Binder design against a BFN domain-containing protein

A phenylalanine sits on a loop of the target, just ahead of a helix lined with nonpolar side chains. That loop and helix, with a nearby group of strands, form the site on this BFN domain-containing protein from unclassified Candidatus Peregrinibacteria. All structures and outcomes here are computed rather than measured, so real binding may differ.

Target sequence, possibly a single domain: MAKKFIKISILALAEEQKVRDPAIILIDKKANRILPISIGETEAKAIAEVMQKIKFDRPTPHRLMDNIIKKFGGKIEKVIINKIETNTFYSIIFVKVRGSEKPIQIDARPSDAITLALQAKATVFVDSKIMDALAQDNPFQIGAKIKFTKKEINYMAALLKIAREKEEGTDI

Starting binder: MLIILVPGLRNNIPPSVASSIVAAAYIAQAIEEAAEELEKQGFSQKEIQRIMKKAAKKKFGVDVEDD

Computed backbone of the complex, before any changes:
């Protein structure tokens, strides 16, 4: 049976304030399925810094990794989250190198692979067997109560219009 | 895209922790959908981020961090 990989997007980075145990939340937008992956605090901080486009005077480790890849004539082509063993997710970074017909495959933690993919604007995929086994596709039961209604959106729009009028006529 | 701080989320132990992370995911999706609607109405990303932070705290009790 041929392997199938699902293109995913990063929906959010969530962290419990009490225990400070973050997760990155991946979404298959076509199927409206989510896959949360628990990560460590250090890994979450790195992802957050890239998502927030924070600039540093010295290269971060992930910026350095990307610089090294580029200096050897490589480009991150894609990332695949390809398996799970003993509650640990595994991923592969695919690096296309000039003069090579096959990309180099590099084992990586999903957090590092995703961080590098974000920096490089490379696509992240998840093996369909992982998505089918672990993705959560019951947004209707939870999602029916976790939405902003039209009335709420219209109220927000009205508040924003008032705020614009204050800024134009006065301030604050 | 979004960084959400949710009270009561737990680490990657039992279903209660998984349920909290799942709830955070659907809250993030609700925020994104509402933000898209406000953007269609012509509001800027800064305006939308400001109102969504307040609305998410009021409706769901979560803190949304922005740039």
């Amino acid at each position: 049976m041929a392997k199938k990989f699902i293109k995913i997007s990063i929906l959010a980075l969530a962290e419990e304030q009490k225990v400070r145990d973050p997760a990155i939340i991946l979404i298959d937008k076509k199927a409206n399925r989510i896959l949360p992956i628990s990560i460590g605090e250090t890994e979450a901080k790195a992802i957050a810094e890239v998502m927030q486009k924070i600039k540093f005077d010295r290269p971060t480790p992930h910026r350095l990794m990307d610089n090294i890849i580029k200096k050897f004539g490589g480009k991150i082509e894609k990332v695949i989250i390809n398996k799970i063993e003993t509650n640990t997710f595994y991923s592969i970074i695919f690096v296309k190198v000039r003069g090579s017909e096959k990309p180099i495959q590099i084992d990586a933690r999903p957090s590092d692979a995703i961080t590098l993919a974000l920096q490089a604007k490379a696509t992240v995929f998840v093996d369909s067997k992982i998505m089918d086994a672990l993705a959560q596709d019951n947004p209707f039961q939870i999602g029916a109560k976790i939405k902003f209604t039209k009335k709420e959106i219209n109220y927000m729009a009205a508040l924003l219009k008032i705020a614009r009028e204050k800024e134009e006529g006065t301030d604050i | 895209m979004l960084i959400i701080l949710v009270p009561g989320l737990r680490n990657n132990i039992p279903p209660s922790v998984a349920s909290s992370i799942v709830a955070a995911a659907y809250i993030a999706q609700a925020i994104e959908e509402a933000a898209e609607e406000l953007e269609k109405q012509g509001f800027s990303q800064k305006e939308i981020q400001r109102i969504m932070k307040k609305a998410a705290k009021k409706k769901f009790g979560v803190d949304v961090e922005d740039d």

The 67-residue minibinder begins with its first strand paired to the target's backbone around Leu13 and Glu15. Its first helix runs from the target's strands toward Phe148, and its second lies along the target's helix at Met156 and Leu160. Each mutant is built from and compared with the parent sequence, meaning the best design so far.

Mutant 1 carries G8A, N11I and A56K, and is predicted to destabilize binding. In the parent, binder Gly8 and Asn11 of the second strand only graze target Glu16 and Asp21, and Ala56 of the second helix grazes target Phe148. The mutant cannot be placed reliably, and such light contacts do not explain why.

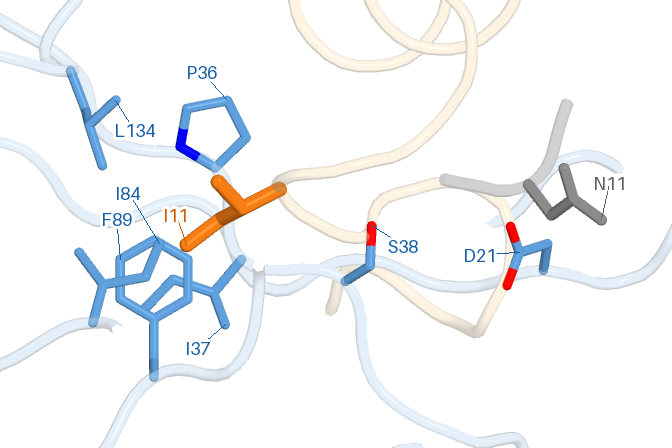
N11I overlaid on the parent's pose near target Asp21, Pro36 and Phe89, with the old side chain gray, the new one orange and target residues blue. Each close-up shows one of several predicted models, with close polar atoms joined by dashes; the text follows the consensus of the predictions, so the two can differ.

With L2Y and V6T, the complex is expected to form more readily. Binder Leu2 and Val6, at either end of the first strand, make backbone hydrogen bonds to the target, whereas neither replacement holds a steady contact. Binder Ile13 now reaches target Ala23, but the contacts leave the gain largely unexplained. Both mutations enter the parent sequence.

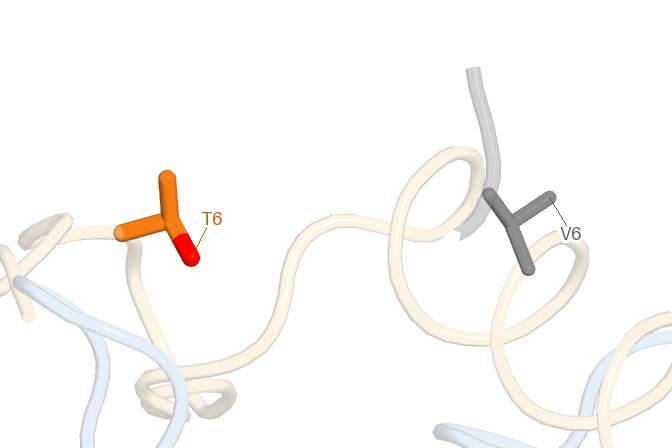
V6T, with the earlier binder overlaid on the mutant's pose and no target residue near enough to draw.

I21V, E47L and R50E leave a binder predicted to be weaker. The pose shifts, and position 21 of the first helix trades target Ala14 and Ile25 for Ala23 and Pro36. On the second helix, leucine cannot keep the salt bridge from binder Glu47 to target Arg164, a plausible cost. Position 50 has no steady contact either way.

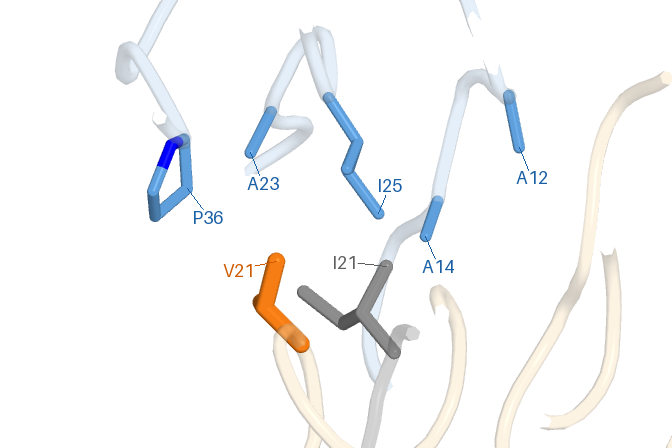
I21V among target Ala14, Ala23, Ile25 and Pro36.

The N12A, L38Y and I51W mutant is predicted to bind far worse. Alanine removes the side chain of binder Asn12, a residue that hydrogen-bonds to target Asn87. Binder Leu38 and Ile51 both fit against the target's helix around Met156, where large rings may lack room. No dependable pose emerges to confirm this.

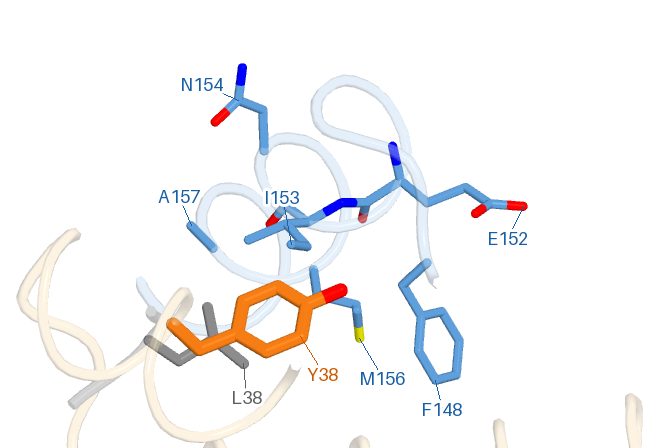
L38Y overlaid on the parent's pose beside target Ile153, Met156 and Ala157.

R10M, N12T and M52F yield a binder expected to grip less firmly than the parent. Binder Arg10 has no steady partner, Asn12 bonds to target Asn87, and Met52 rests against target Phe148 and Met156. The mutant's placement is uncertain, but a rigid ring may fit there less easily than flexible methionine.

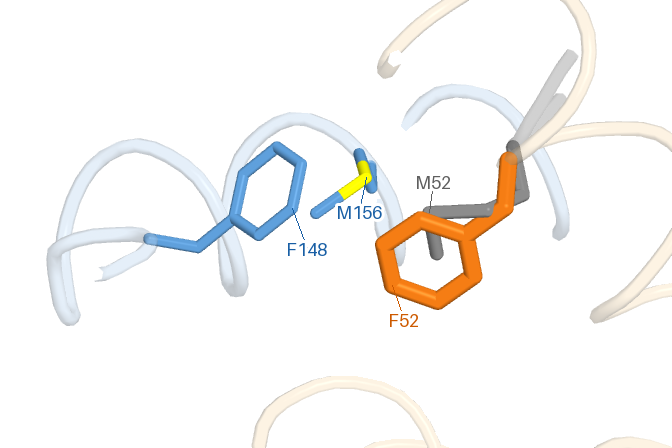
M52F beside target Phe148 and Met156.

I3Y with F60V makes what is predicted to be a much worse binder, with no reliable pose. Binder Ile3 has no steady target contact in the parent, while Phe60 of the second helix covers target Ile146 and Phe148. Valine is probably too short to cover that greasy patch, though the tyrosine may share the blame.

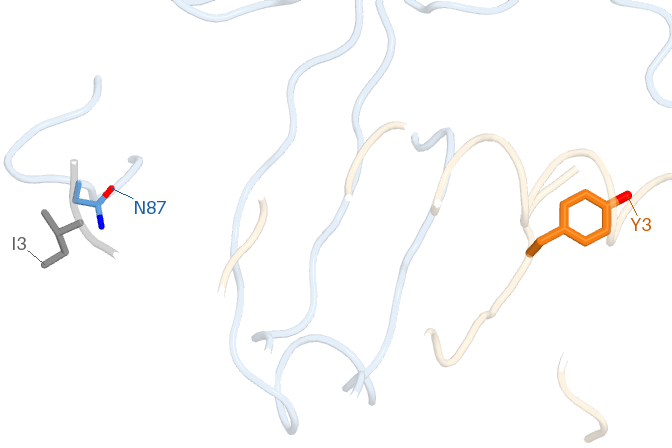
I3Y overlaid on the parent's pose near target Asn87.

Mutant 7 combines I3F and A34V, and is computed to destabilize binding. Binder Ala34, in the first helix, tucks against target Phe148 and Ile153, where a branched side chain could crowd the fit. The pose is unresolved, however, and the new ring at position 3 is an equally open suspect.

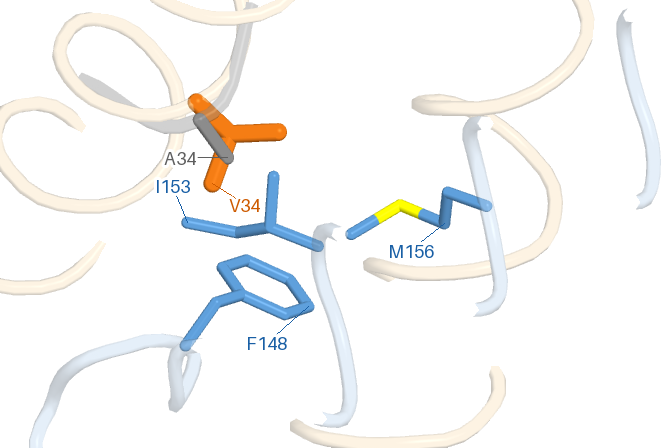
A34V beside target Phe148, Ile153 and Met156.

With Y26K and A56G, the complex is expected to form far less readily, and it has no trustworthy pose. Binder Tyr26 lies against target Leu11, Phe140 and Ile146 and hydrogen-bonds to Asn138. Lysine offers no comparable flat surface, and glycine may loosen the second helix where Ala56 skims target Phe148.

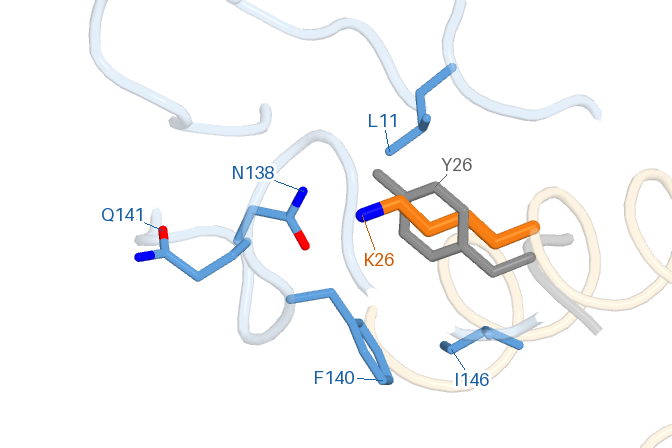
Y26K overlaid on the parent's pose among target Leu11, Asn138, Phe140 and Ile146.

P7N and N11F leave a binder predicted to be stronger. Neither position, in the binder's first loop and second strand, touches the target steadily before or after. The pose shifts, pairing the backbone of binder Tyr2 with target Glu15 and bringing binder Ile3 against target Ala14, so the benefit may be indirect. Both mutations are carried forward.

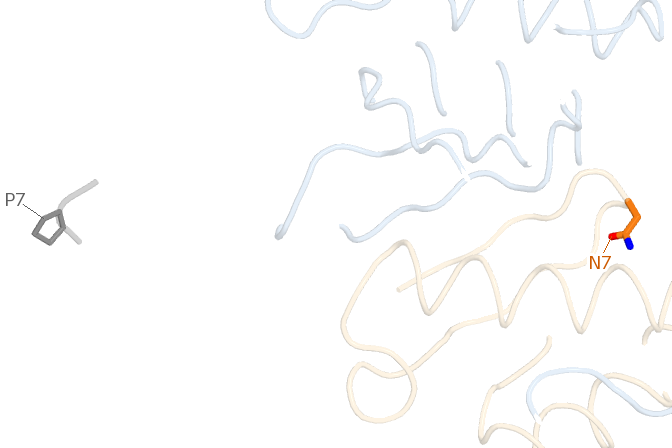
P7N, with the earlier binder overlaid on the mutant's pose and no target residue within drawing range.

The I27P and F60M mutant is predicted to bind far worse. Binder Met60 still reaches target Ile146 and Phe148, but Pro27 loses isoleucine's contact with target Ile146. Proline lacks the amide hydrogen a helix needs and may distort the first helix. Farther away, binder Thr6 loses hydrogen bonds to the backbone of target Ile10 and Leu11.

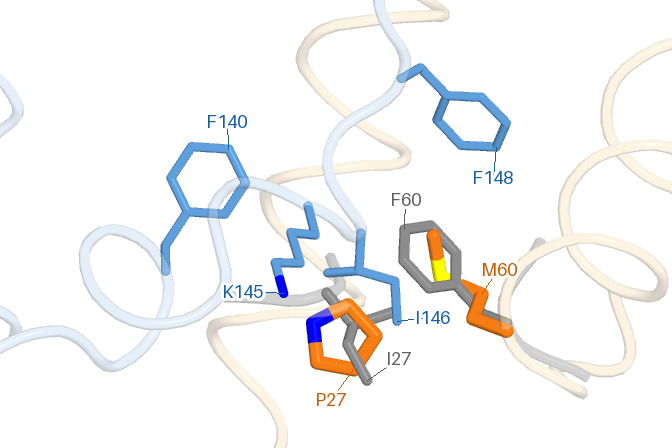
F60M and I27P near target Phe140, Ile146 and Phe148.

Y2L, T6P and Q29Y yield a binder expected to hold the target less firmly. Binder Leu2 keeps the backbone bond to target Glu15 but loses the packing against it. Pro6 touches target Leu11 and Met51, yet cannot donate threonine's hydrogen bonds, a likely cost. Tyr29 keeps glutamine's contacts with target Leu11 and Ile27 and adds Lys29, while binder Glu32 loses its salt bridge to that lysine.

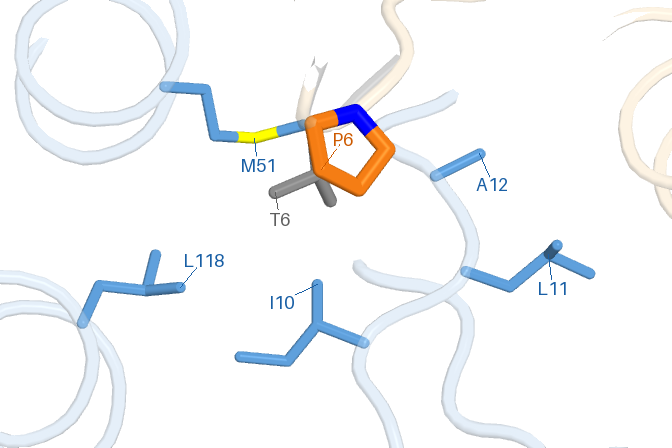
T6P near target Ile10, Leu11 and Met51.

M1E, I21F and F60W together make a much worse binder in the predictions. Binder Trp60 keeps the same partners, but Phe21 leaves target Pro36 for Glu15 and Glu16. Position 1 swaps packing against target Ala14 and Glu16 for a backbone bond to Gln17, and binder Ile3 replaces Tyr2 opposite target Glu15. This slip in strand pairing may account for the loss.

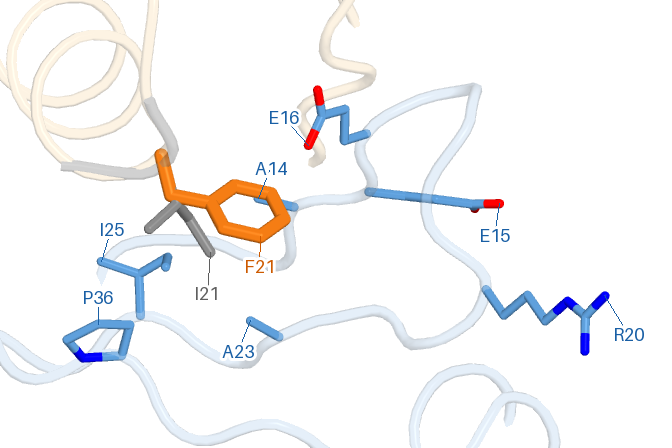
I21F among target Ala14, Glu15, Glu16 and Pro36.

Mutant 13 carries A25G, I27Y and Q29N, all in the first helix, and is predicted to stabilize binding. Binder Gly25 only brushes target Ile25 and Ile34, which alanine packed against, and Tyr27 keeps the contact with target Ile146. Asn29 retains target Leu11 and Ile27 and adds a hydrogen bond to target Lys29. Smaller residues at 25 and 29 may let the helix settle, as binder Ile21 and Val22 gain contacts. All three join the parent sequence.

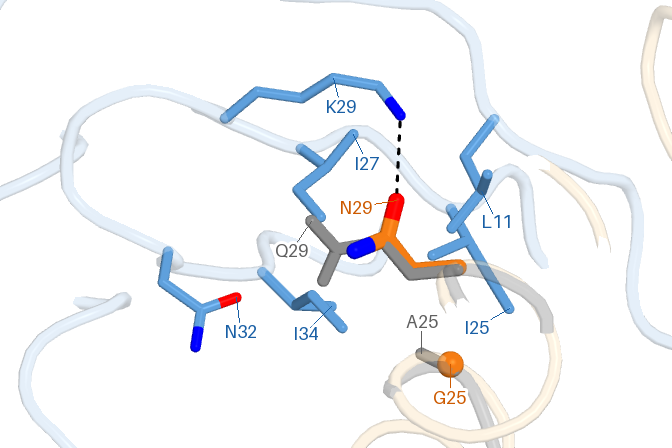
Q29N and A25G facing target Leu11, Ile25, Ile27, Lys29 and Ile34.

With T6F, I21S and F43M, the complex is expected to form far less readily, and the binder finds no convincing position. Each mutation alters a well-engaged binder residue. Thr6 bonds to the target's backbone, Ile21 covers target Ala23, Ile25 and Pro36, and Phe43, between the helices, lies across target Ala157, Leu160, Lys161 and Arg164. Any of these changes could be responsible.

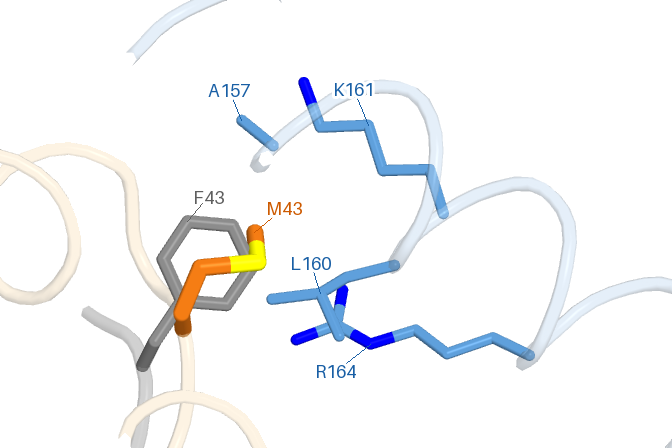
F43M beside target Ala157, Leu160, Lys161 and Arg164.

Y26Q and L38M leave a binder predicted to be much weaker. Binder Gln26 touches target Ile34 and Ile146 but loses tyrosine's hydrogen bond to the backbone of target Asn32. Met38 keeps only target Met156, giving up Ile153 and Ala157, which suggests that branched leucine fills this spot better. Binder Thr6 also loses its hydrogen bonds.

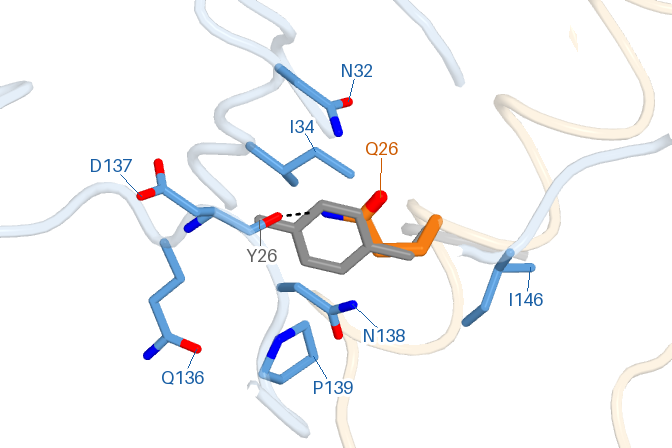
Y26Q near target Asn32, Ile34, Pro139 and Ile146.

The A55S and K59E mutant is predicted to bind about as well as the parent. Binder Ser55 keeps alanine's contacts with target Phe148 and Met156. Glu59 replaces a salt bridge to target Glu152 with a like charge, but stays against Phe148 and reaches target Lys145, which may compensate. Neither mutation is kept.

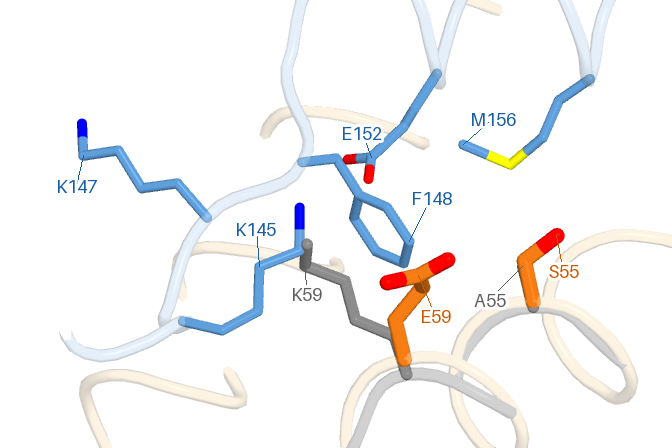
K59E and A55S near target Lys145, Phe148, Glu152 and Met156.

F11L, P15D and R50K yield a binder expected to grip more firmly. Binder positions 11 and 15 make no steady target contact in either form, and Lys50 gives up arginine's faint touch on target Leu160. Binder Ile4 gains target Glu15 while Ala28 loses target Leu11, too little to explain the result. All three mutations are kept.

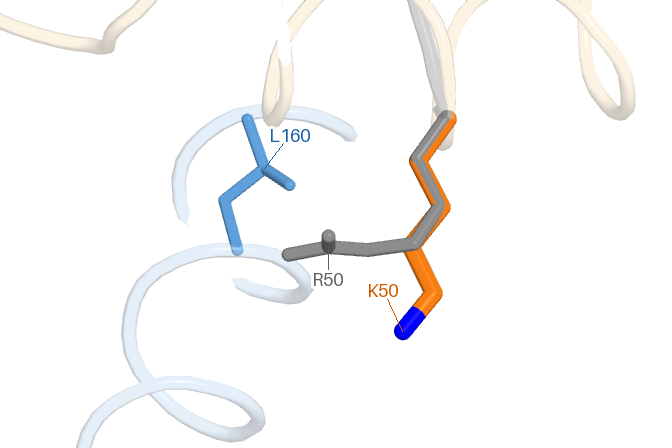
R50K near target Leu160.

That mutant is the best design overall, with a confidently modelled interface and far better predicted binding than the start. It carries L2Y, V6T, P7N, N11L, P15D, A25G, I27Y, Q29N and R50K.

Final binder: MYIILTNGLRLNIPDSVASSIVAAGYYANAIEEAAEELEKQGFSQKEIQKIMKKAAKKKFGVDVEDD

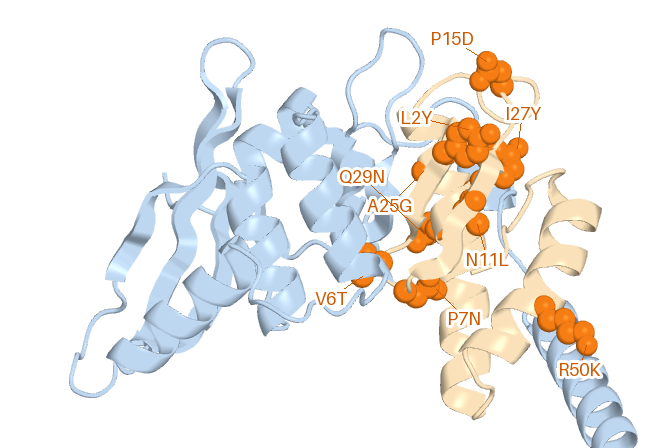
The final complex, with the target pale blue, the binder pale orange and side chains that differ from the start as orange spheres.

The predictions favor a nonpolar face against target Ile146, Phe148 and the helix from Ile153 to Leu160. The binder supplies small residues at 30, 34 and 55, Leu38, Ile51 and Met52 between them, and phenylalanines at 43 and 60. At the rim, binder Glu47 pairs with target Arg164, while the pairing of binder Lys59 with target Glu152 appears dispensable.

Across the target's strands, the predictions favor Ile21, Tyr26 for both its ring and its hydrogen bonding, and the combination of Gly25, Tyr27 and Asn29. The binder's first strand should stay paired with target Leu13 and Glu15, with Thr6 bonding to the backbone of target Ile10 and Leu11 and binder Glu32 and Glu33 meeting target Lys29.

They disfavor proline at binder positions 6 and 27, added bulk at 34, 51 and 52, and the replacements tried at 21, 26, 38 and 60. Because every mutant combines mutations, these preferences remain inferences. Positions away from the target also deserve attention, since several predicted gains come with mutations that make no steady contact.